Engineer: An isoleucine on an exposed strand marks this site on the target, a bacterial HicB family antitoxin from a type II toxin-antitoxin system.

The target sequence is: MQYTMVTEKSPGNYAAYAPDLPDCIATGATREETVWEMRRALAFHVESLREHGEPVPEPRCIATMVNVAAHARSIDHLVLQTRIESVAYRGK

The starting minibinder, 67 residues long, is: MKVEIPDEPDAELVDQEERFVAIRFRGTLMRLFIPDSGSNTARIRGLRITIERDEDGVYVRIRPRQQ

The predicted pose of the binder on its target:
Amino acid sequence: MQYTMVTEKSPGNYAAYAPDLPDCIATGATREETVWEMRRALAFHVESLREHGEPVPEPRCIATMVNVAAHARSIDHLVLQTRIESVAYRGK
Amino acid sequence: MKVEIPDEPDAELVDQEERFVAIRFRGTLMRLFIPDSGSNTARIRGLRITIERDEDGVYVRIRPRQQ
């Protein structure tokens, strides 16, 4: 099971959330650490929902990079997608 | 180590680790990085989240992002 994650960088800090599970936030000193902590937050939240018989939201959000230039220019953009796997996976 | 969280009924300390604190705030589960000293601030989902650390403890403050 994979959920889309969004990270926001600040000077010396990072924060993350998941659009399909907006009730989870994580922060960290690096982007990699923030992703790791977000995996833990999502896994805990999903497990809690299951234990309480609550539905686990299906992943439906996809992150897409778009160019917003209004004039004809060369476009060099990378499409970034961040994946977070559910509990019991190891990709460390 | 002492951990202070926002003083309101919808805030709860869930867990505490050496480098992270987990709280629930208005239904949102947060795993927040604790700086080695001083403070850090993260802006995410309309919130401004500040963690301060001194020799006595860790202090969590959460405010609307435009503040």
């Amino acid at each position: 099971m994979q959920y889309t994650m969004v990270t926001e960088k600040s000077p010396g800090n990072y924060a993350a959330y998941a659009p399909d599970l907006p009730d989870c936030i994580a922060t960290g000193a690096t982007r990699e650490e923030t992703v790791w902590e977000m995996r833990r937050a999502l896994a805990f939240h999903v497990e809690s929902l299951r234990e309480h018989g609550e539905p686990v939201p299906e992943p439906r959000c996809i992150a897409t990079m778009v160019n917003v230039a209004a004039h004809a220019r060369s476009i060099d953009h990378l499409v970034l997608q961040t994946r977070i796997e559910s509990v019991a996976y190891r990709g460390k | 180590m002492k951990v202070e969280i926002p003083d309101e009924p919808d805030a709860e300390l869930v867990d505490q680790e050496e480098r992270f604190v987990a709280i629930r705030f208005r239904g949102t589960l947060m795993r927040l990085f604790i700086p080695d000293s001083g403070s850090n601030t993260a802006r995410i989902r309309g919130l401004r989240i500040t963690i301060e650390r001194d020799e006595d403890g860790v202090y969590v403050r959460i405010r609307p992002r435009q503040q």

How do they meet?

Analyst: The binder's fourth strand pairs with the target strand carrying that isoleucine, Ile25, beside a target helix bearing Glu33, Glu37 and Arg40. All structures and outcomes here are model predictions, plausible but unconfirmed by measurement.

Engineer: What does the binder swap R45I do?

Analyst: It gives a predicted loss. The binder's loop residue Arg45 rests against target Tyr17 and Pro22 and hydrogen-bonds to the Pro22 backbone. Isoleucine's side chain cannot make that bond, though the variant's placement is too uncertain to describe new contacts.

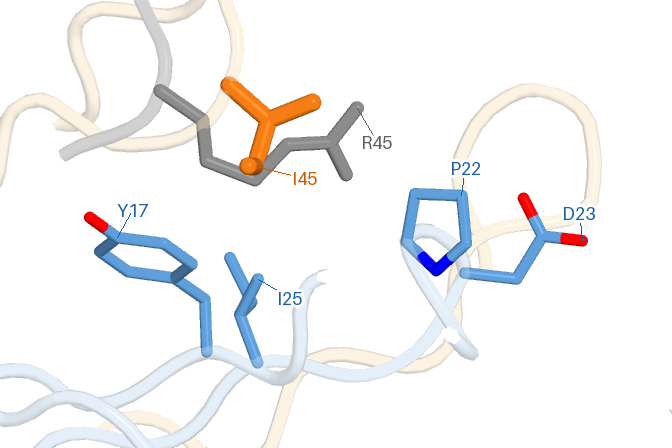
R45I near target Tyr17 and Pro22, with the old side chain gray, the new one orange and target residues blue. In every panel, a dashed line is a polar contact in that particular model; some don't hold up in repeat predictions, and the text doesn't count them.

Engineer: And F33R, on the fourth strand?

Analyst: A large predicted gain, making this the current lead. Binder Phe33 lies against target Thr27, Gly28 and Ala29. Arginine keeps the backbone bond to Thr27 and the Gly28 contact, and takes over from binder Arg19 in a salt bridge with target Glu33. A positive charge probably suits this acidic spot better than a ring.

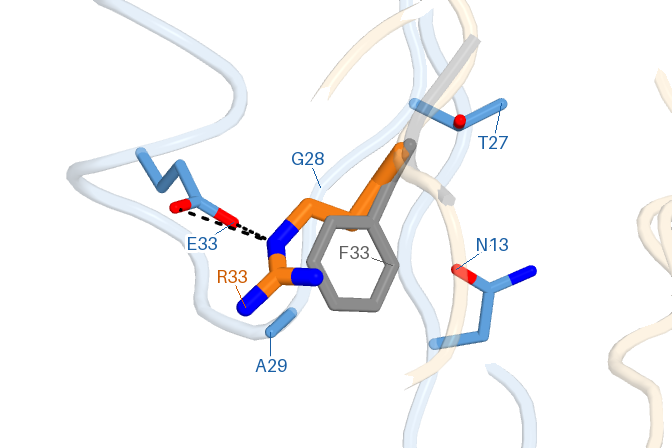
F33R with target Thr27, Gly28, Ala29 and Glu33.

Engineer: How does A42R fare on the fifth strand?

Analyst: The prediction is a loss. Binder Ala42 only grazes the target, while arginine forms a salt bridge with target Glu8 and a hydrogen bond to Ser10. However, binder Arg45 loses its hold on target Pro22, which may outweigh those additions.

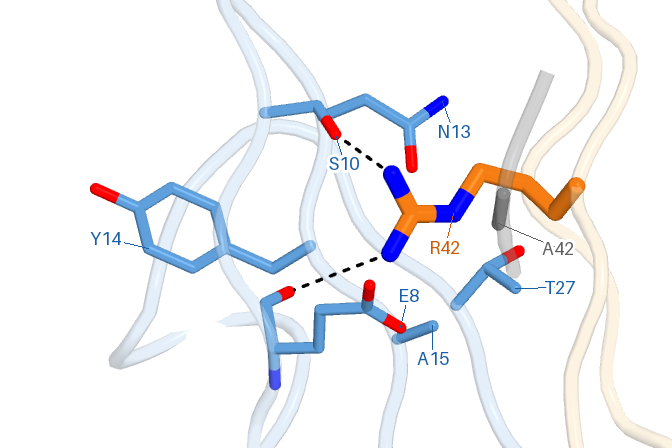
A42R with target Glu8, Ser10 and Asn13.

Engineer: What about L29K+R33Y+I49Y?

Analyst: That brings a large predicted loss. In the current lead, binder Leu29 touches target Ala41 and Phe44, binder Arg33 pairs with target Glu33, and binder Ile49 meets target Ile25. The variant has no reliable placement, and the blame cannot be divided among its swaps.

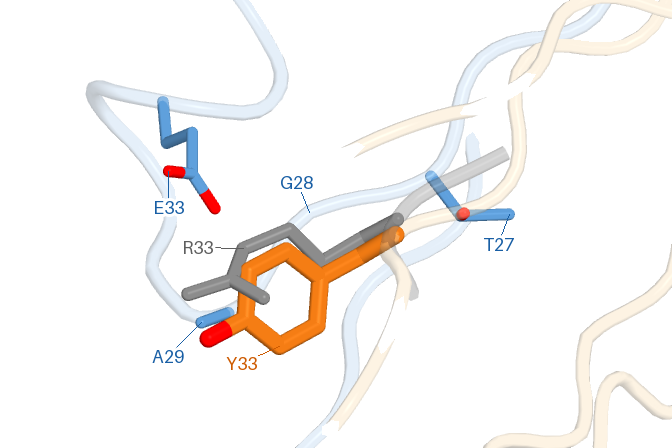
R33Y near target Thr27 and Glu33, with the variant laid onto the earlier design's pose.

Engineer: And P6L+L32I+R43I?

Analyst: Together they make a large predicted loss. Binder position 6 has no lasting target contact, while positions 32 and 43 just brush target Thr27 and Glu8, both before and after. The contacts leave this result unexplained.

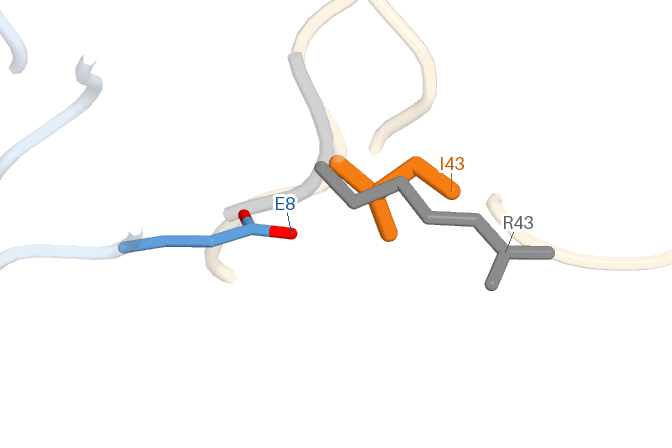
R43I with target Glu8.

Engineer: What happens with L29Y+R31Y+R45L?

Analyst: A large loss is predicted. The strands stay paired, but binder Tyr29 lacks leucine's packing against target Ala41 and Phe44. Binder Tyr31 trades a salt bridge with target Glu37 for a hydrogen bond to Arg40, and binder Leu45 lets go of target Pro22 and Ile25. Any of these could contribute.

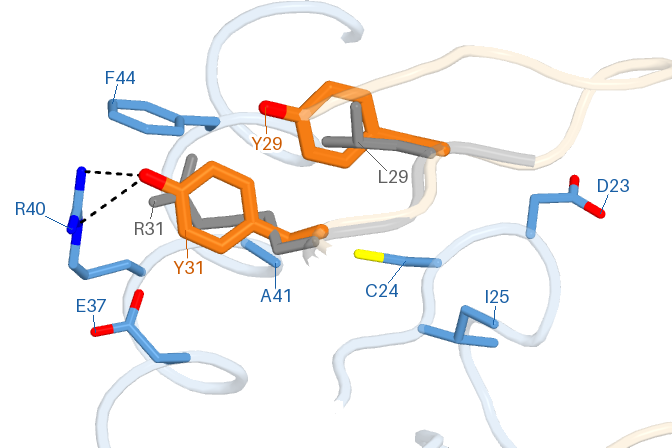
R31Y and L29Y with target Glu37, Arg40, Ala41 and Phe44.

Engineer: Where does M30I+R45S+Q66E land?

Analyst: It comes out as a predicted loss. Binder position 30 still touches target Ile25, and position 66 stays clear of the interface. Binder Ser45 gives up target Tyr17 and Pro22, a possible cause, though it is not isolated here.

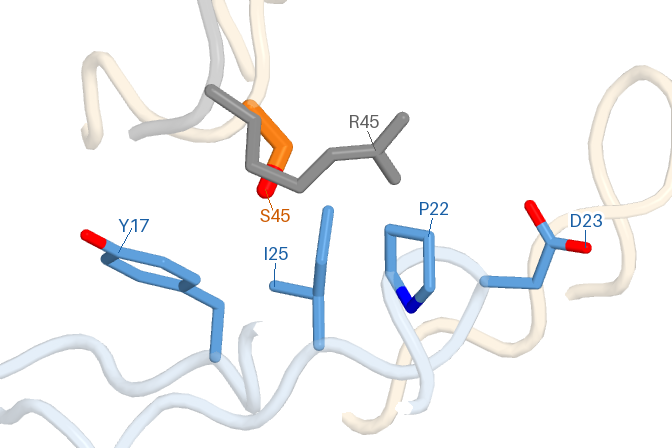
R45S with target Tyr17, Pro22 and Ile25.

Engineer: What does L32F do?

Analyst: It produces a large predicted loss. Phenylalanine presses on target Thr27, which binder Leu32 only skims, but binder Arg45 slips off target Ile25. The bulkier ring may disturb the fit of the binder's sheet.

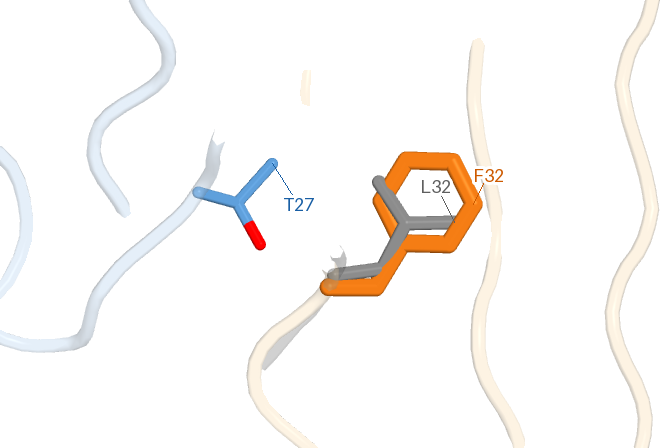
L32F with target Thr27.

Engineer: And G27E, in the loop before that strand?

Analyst: The model predicts a loss. Binder Gly27 lies at the fringe of target Asp23, and glutamate puts a negative charge beside that acid. Repulsion is a likely reason, though the loop may also need glycine's flexibility.

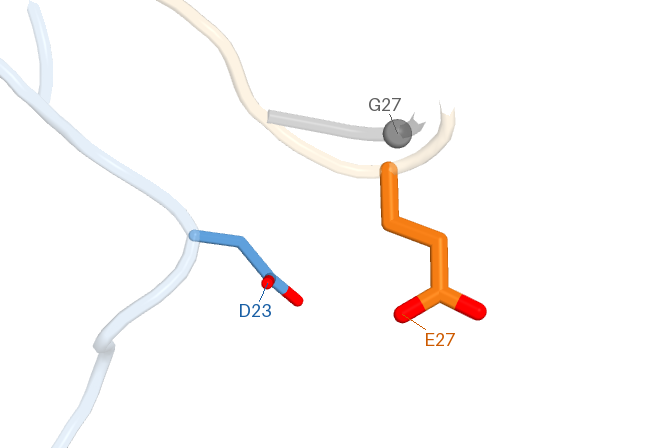
G27E with target Asp23.

Engineer: How does R45L behave alone?

Analyst: It is a large predicted loss. Binder Leu45 still packs against target Tyr17 and Ile25 but loses both the packing and the hydrogen bond at Pro22. Hydrophobic contact alone seems insufficient here.

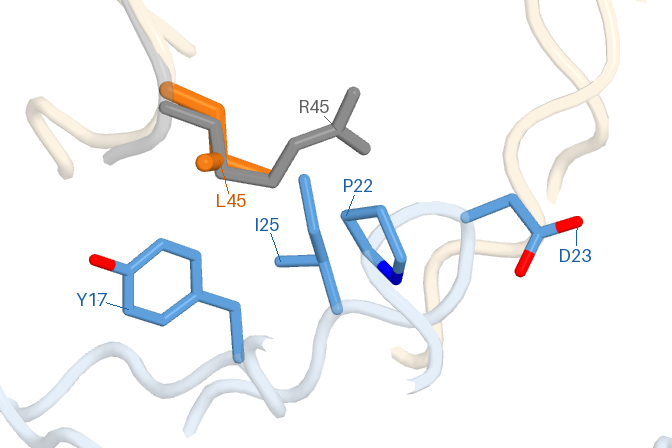
R45L with target Tyr17, Pro22 and Ile25.

Engineer: And R45K?

Analyst: The prediction is essentially unchanged, so the current lead keeps arginine. Binder Lys45 preserves the contacts with target Tyr17, Pro22 and Ile25, including the hydrogen bond. This suggests the position needs a long side chain with a positive, hydrogen-donating tip.

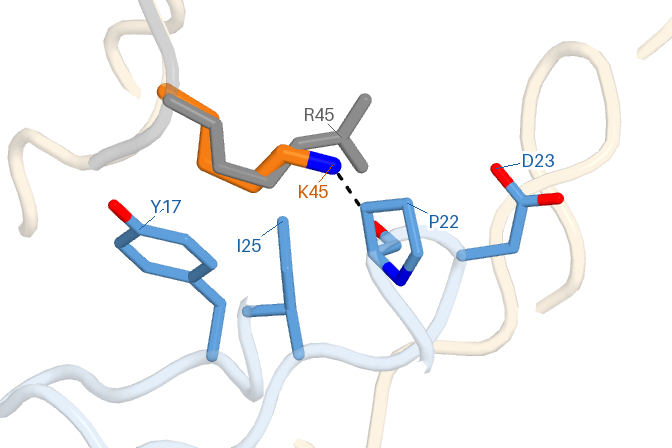
R45K with target Tyr17, Pro22 and Ile25.

Engineer: What about L47K, on the sixth strand?

Analyst: That swap gives a predicted loss. Binder Leu47 lightly touches target Ile25, whereas lysine makes no lasting contact, and binder Arg45 also leaves Ile25. Leucine may help support this nonpolar patch.

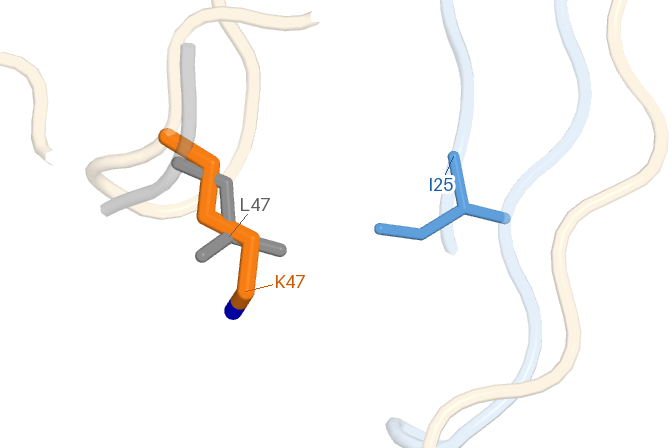
L47K with target Ile25.

Engineer: How does M30V compare?

Analyst: It shows a large predicted loss. Both binder side chains touch target Ile25, and binder Arg33 even picks up target Ala29, so the contacts offer no explanation. Perhaps methionine's length and flexibility fill the space better than a short, branched side chain.

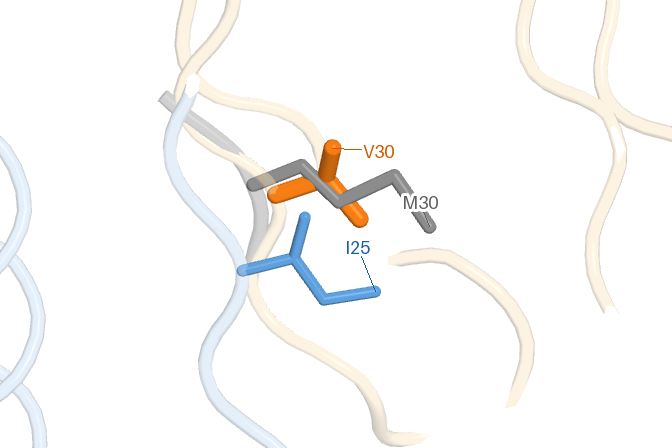
M30V with target Ile25.

Engineer: And R43P?

Analyst: The result is a large predicted loss. Binder Arg43 just brushes target Glu8, and proline brushes Glu8 and Ser10. With so little change in contact, the cause may be internal: proline lacks a backbone NH and could distort the fifth strand.

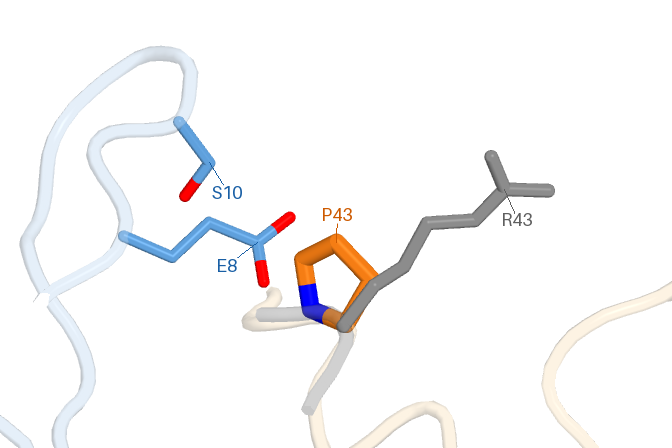
R43P with target Glu8 and Ser10.

Engineer: What does R31A do?

Analyst: It is predicted to be about neutral, and the current lead stays. Binder Arg31 forms a salt bridge with target Glu37 but also sits near the positive target Arg40. Alanine removes both effects, which may cancel, while touching target Ala26 and Glu37 and keeping the backbone bonds to Ile25 and Thr27.

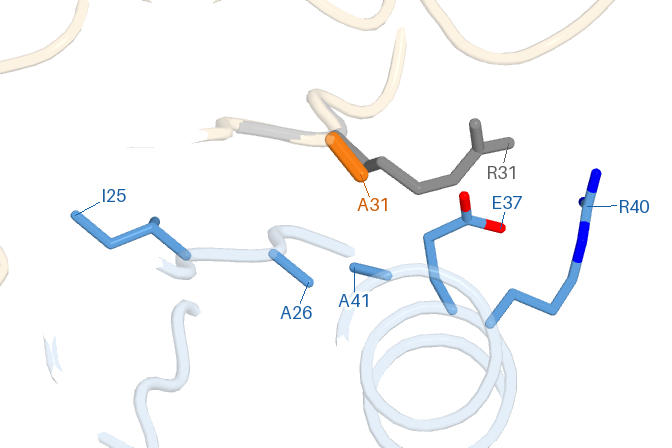
R31A with target Ala26, Glu37 and Arg40.

Engineer: And T28I+R31A+A42T?

Analyst: This is a predicted gain and becomes the current lead. Binder Ile28 keeps threonine's contact with target Asp23 but drops Cys24 and Ile25, while binder Leu29 now reaches target Cys24 and His45. Binder Thr42 hydrogen-bonds to target Asn13 and packs against Thr27, both of which alanine only grazes. Binder Ala31 behaves as before. Since R31A alone is neutral, the other swaps probably matter, but neither can be credited individually.

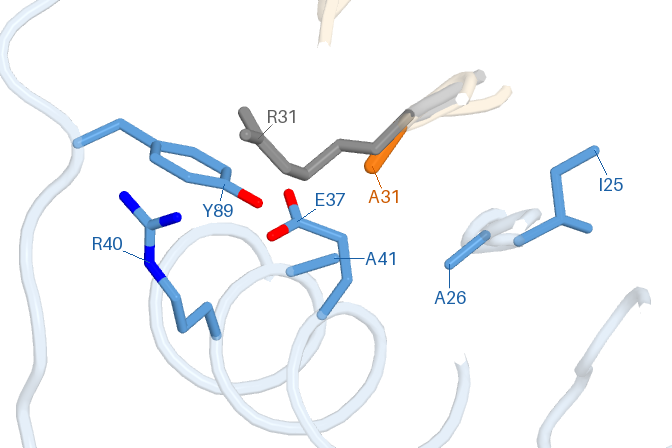
R31A with target Ile25, Ala26, Glu37 and Arg40.

Engineer: Which design is best overall?

Analyst: That last variant, carrying T28I+R31A+F33R+A42T. It is a large predicted gain over the start, with a confidently modelled interface.

Its sequence is: MKVEIPDEPDAELVDQEERFVAIRFRGILMALRIPDSGSNTTRIRGLRITIERDEDGVYVRIRPRQQ

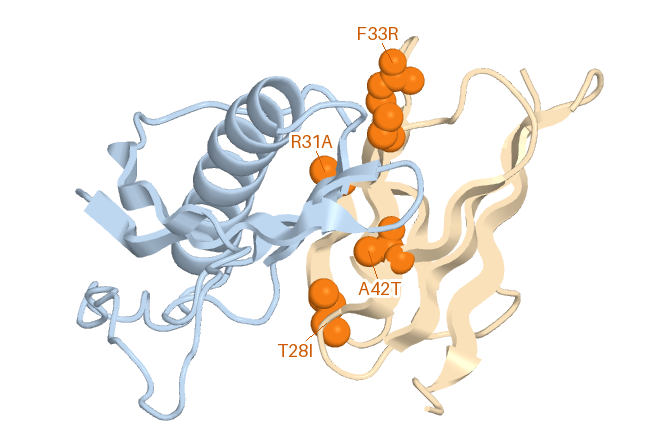
The final complex, with the target pale blue, the binder pale orange and side chains that differ from the start as orange spheres.

Engineer: So what does this target want from a binder?

Analyst: The predictions favor a paired strand, with binder positions 29, 31 and 33 making backbone bonds to target Asp23, Ile25 and Thr27. Nonpolar side chains pack around it: binder Leu29 against target Phe44, and binder Met30 and Ile44 against target Ile25.

They also favor arginine at binder position 33, facing target Glu33, and arginine or lysine at 45, reaching the target's Pro22 backbone. In the final model, binder Arg45 pairs with target Asp23 as well. Alanine suffices at binder position 31, and isoleucine at 28 with threonine at 42 is favored in that combination.

On the binder, the predictions argue against nonpolar residues at 45, glutamate at 27, valine at 30, phenylalanine at 32, arginine at 42, proline at 43 and lysine at 47.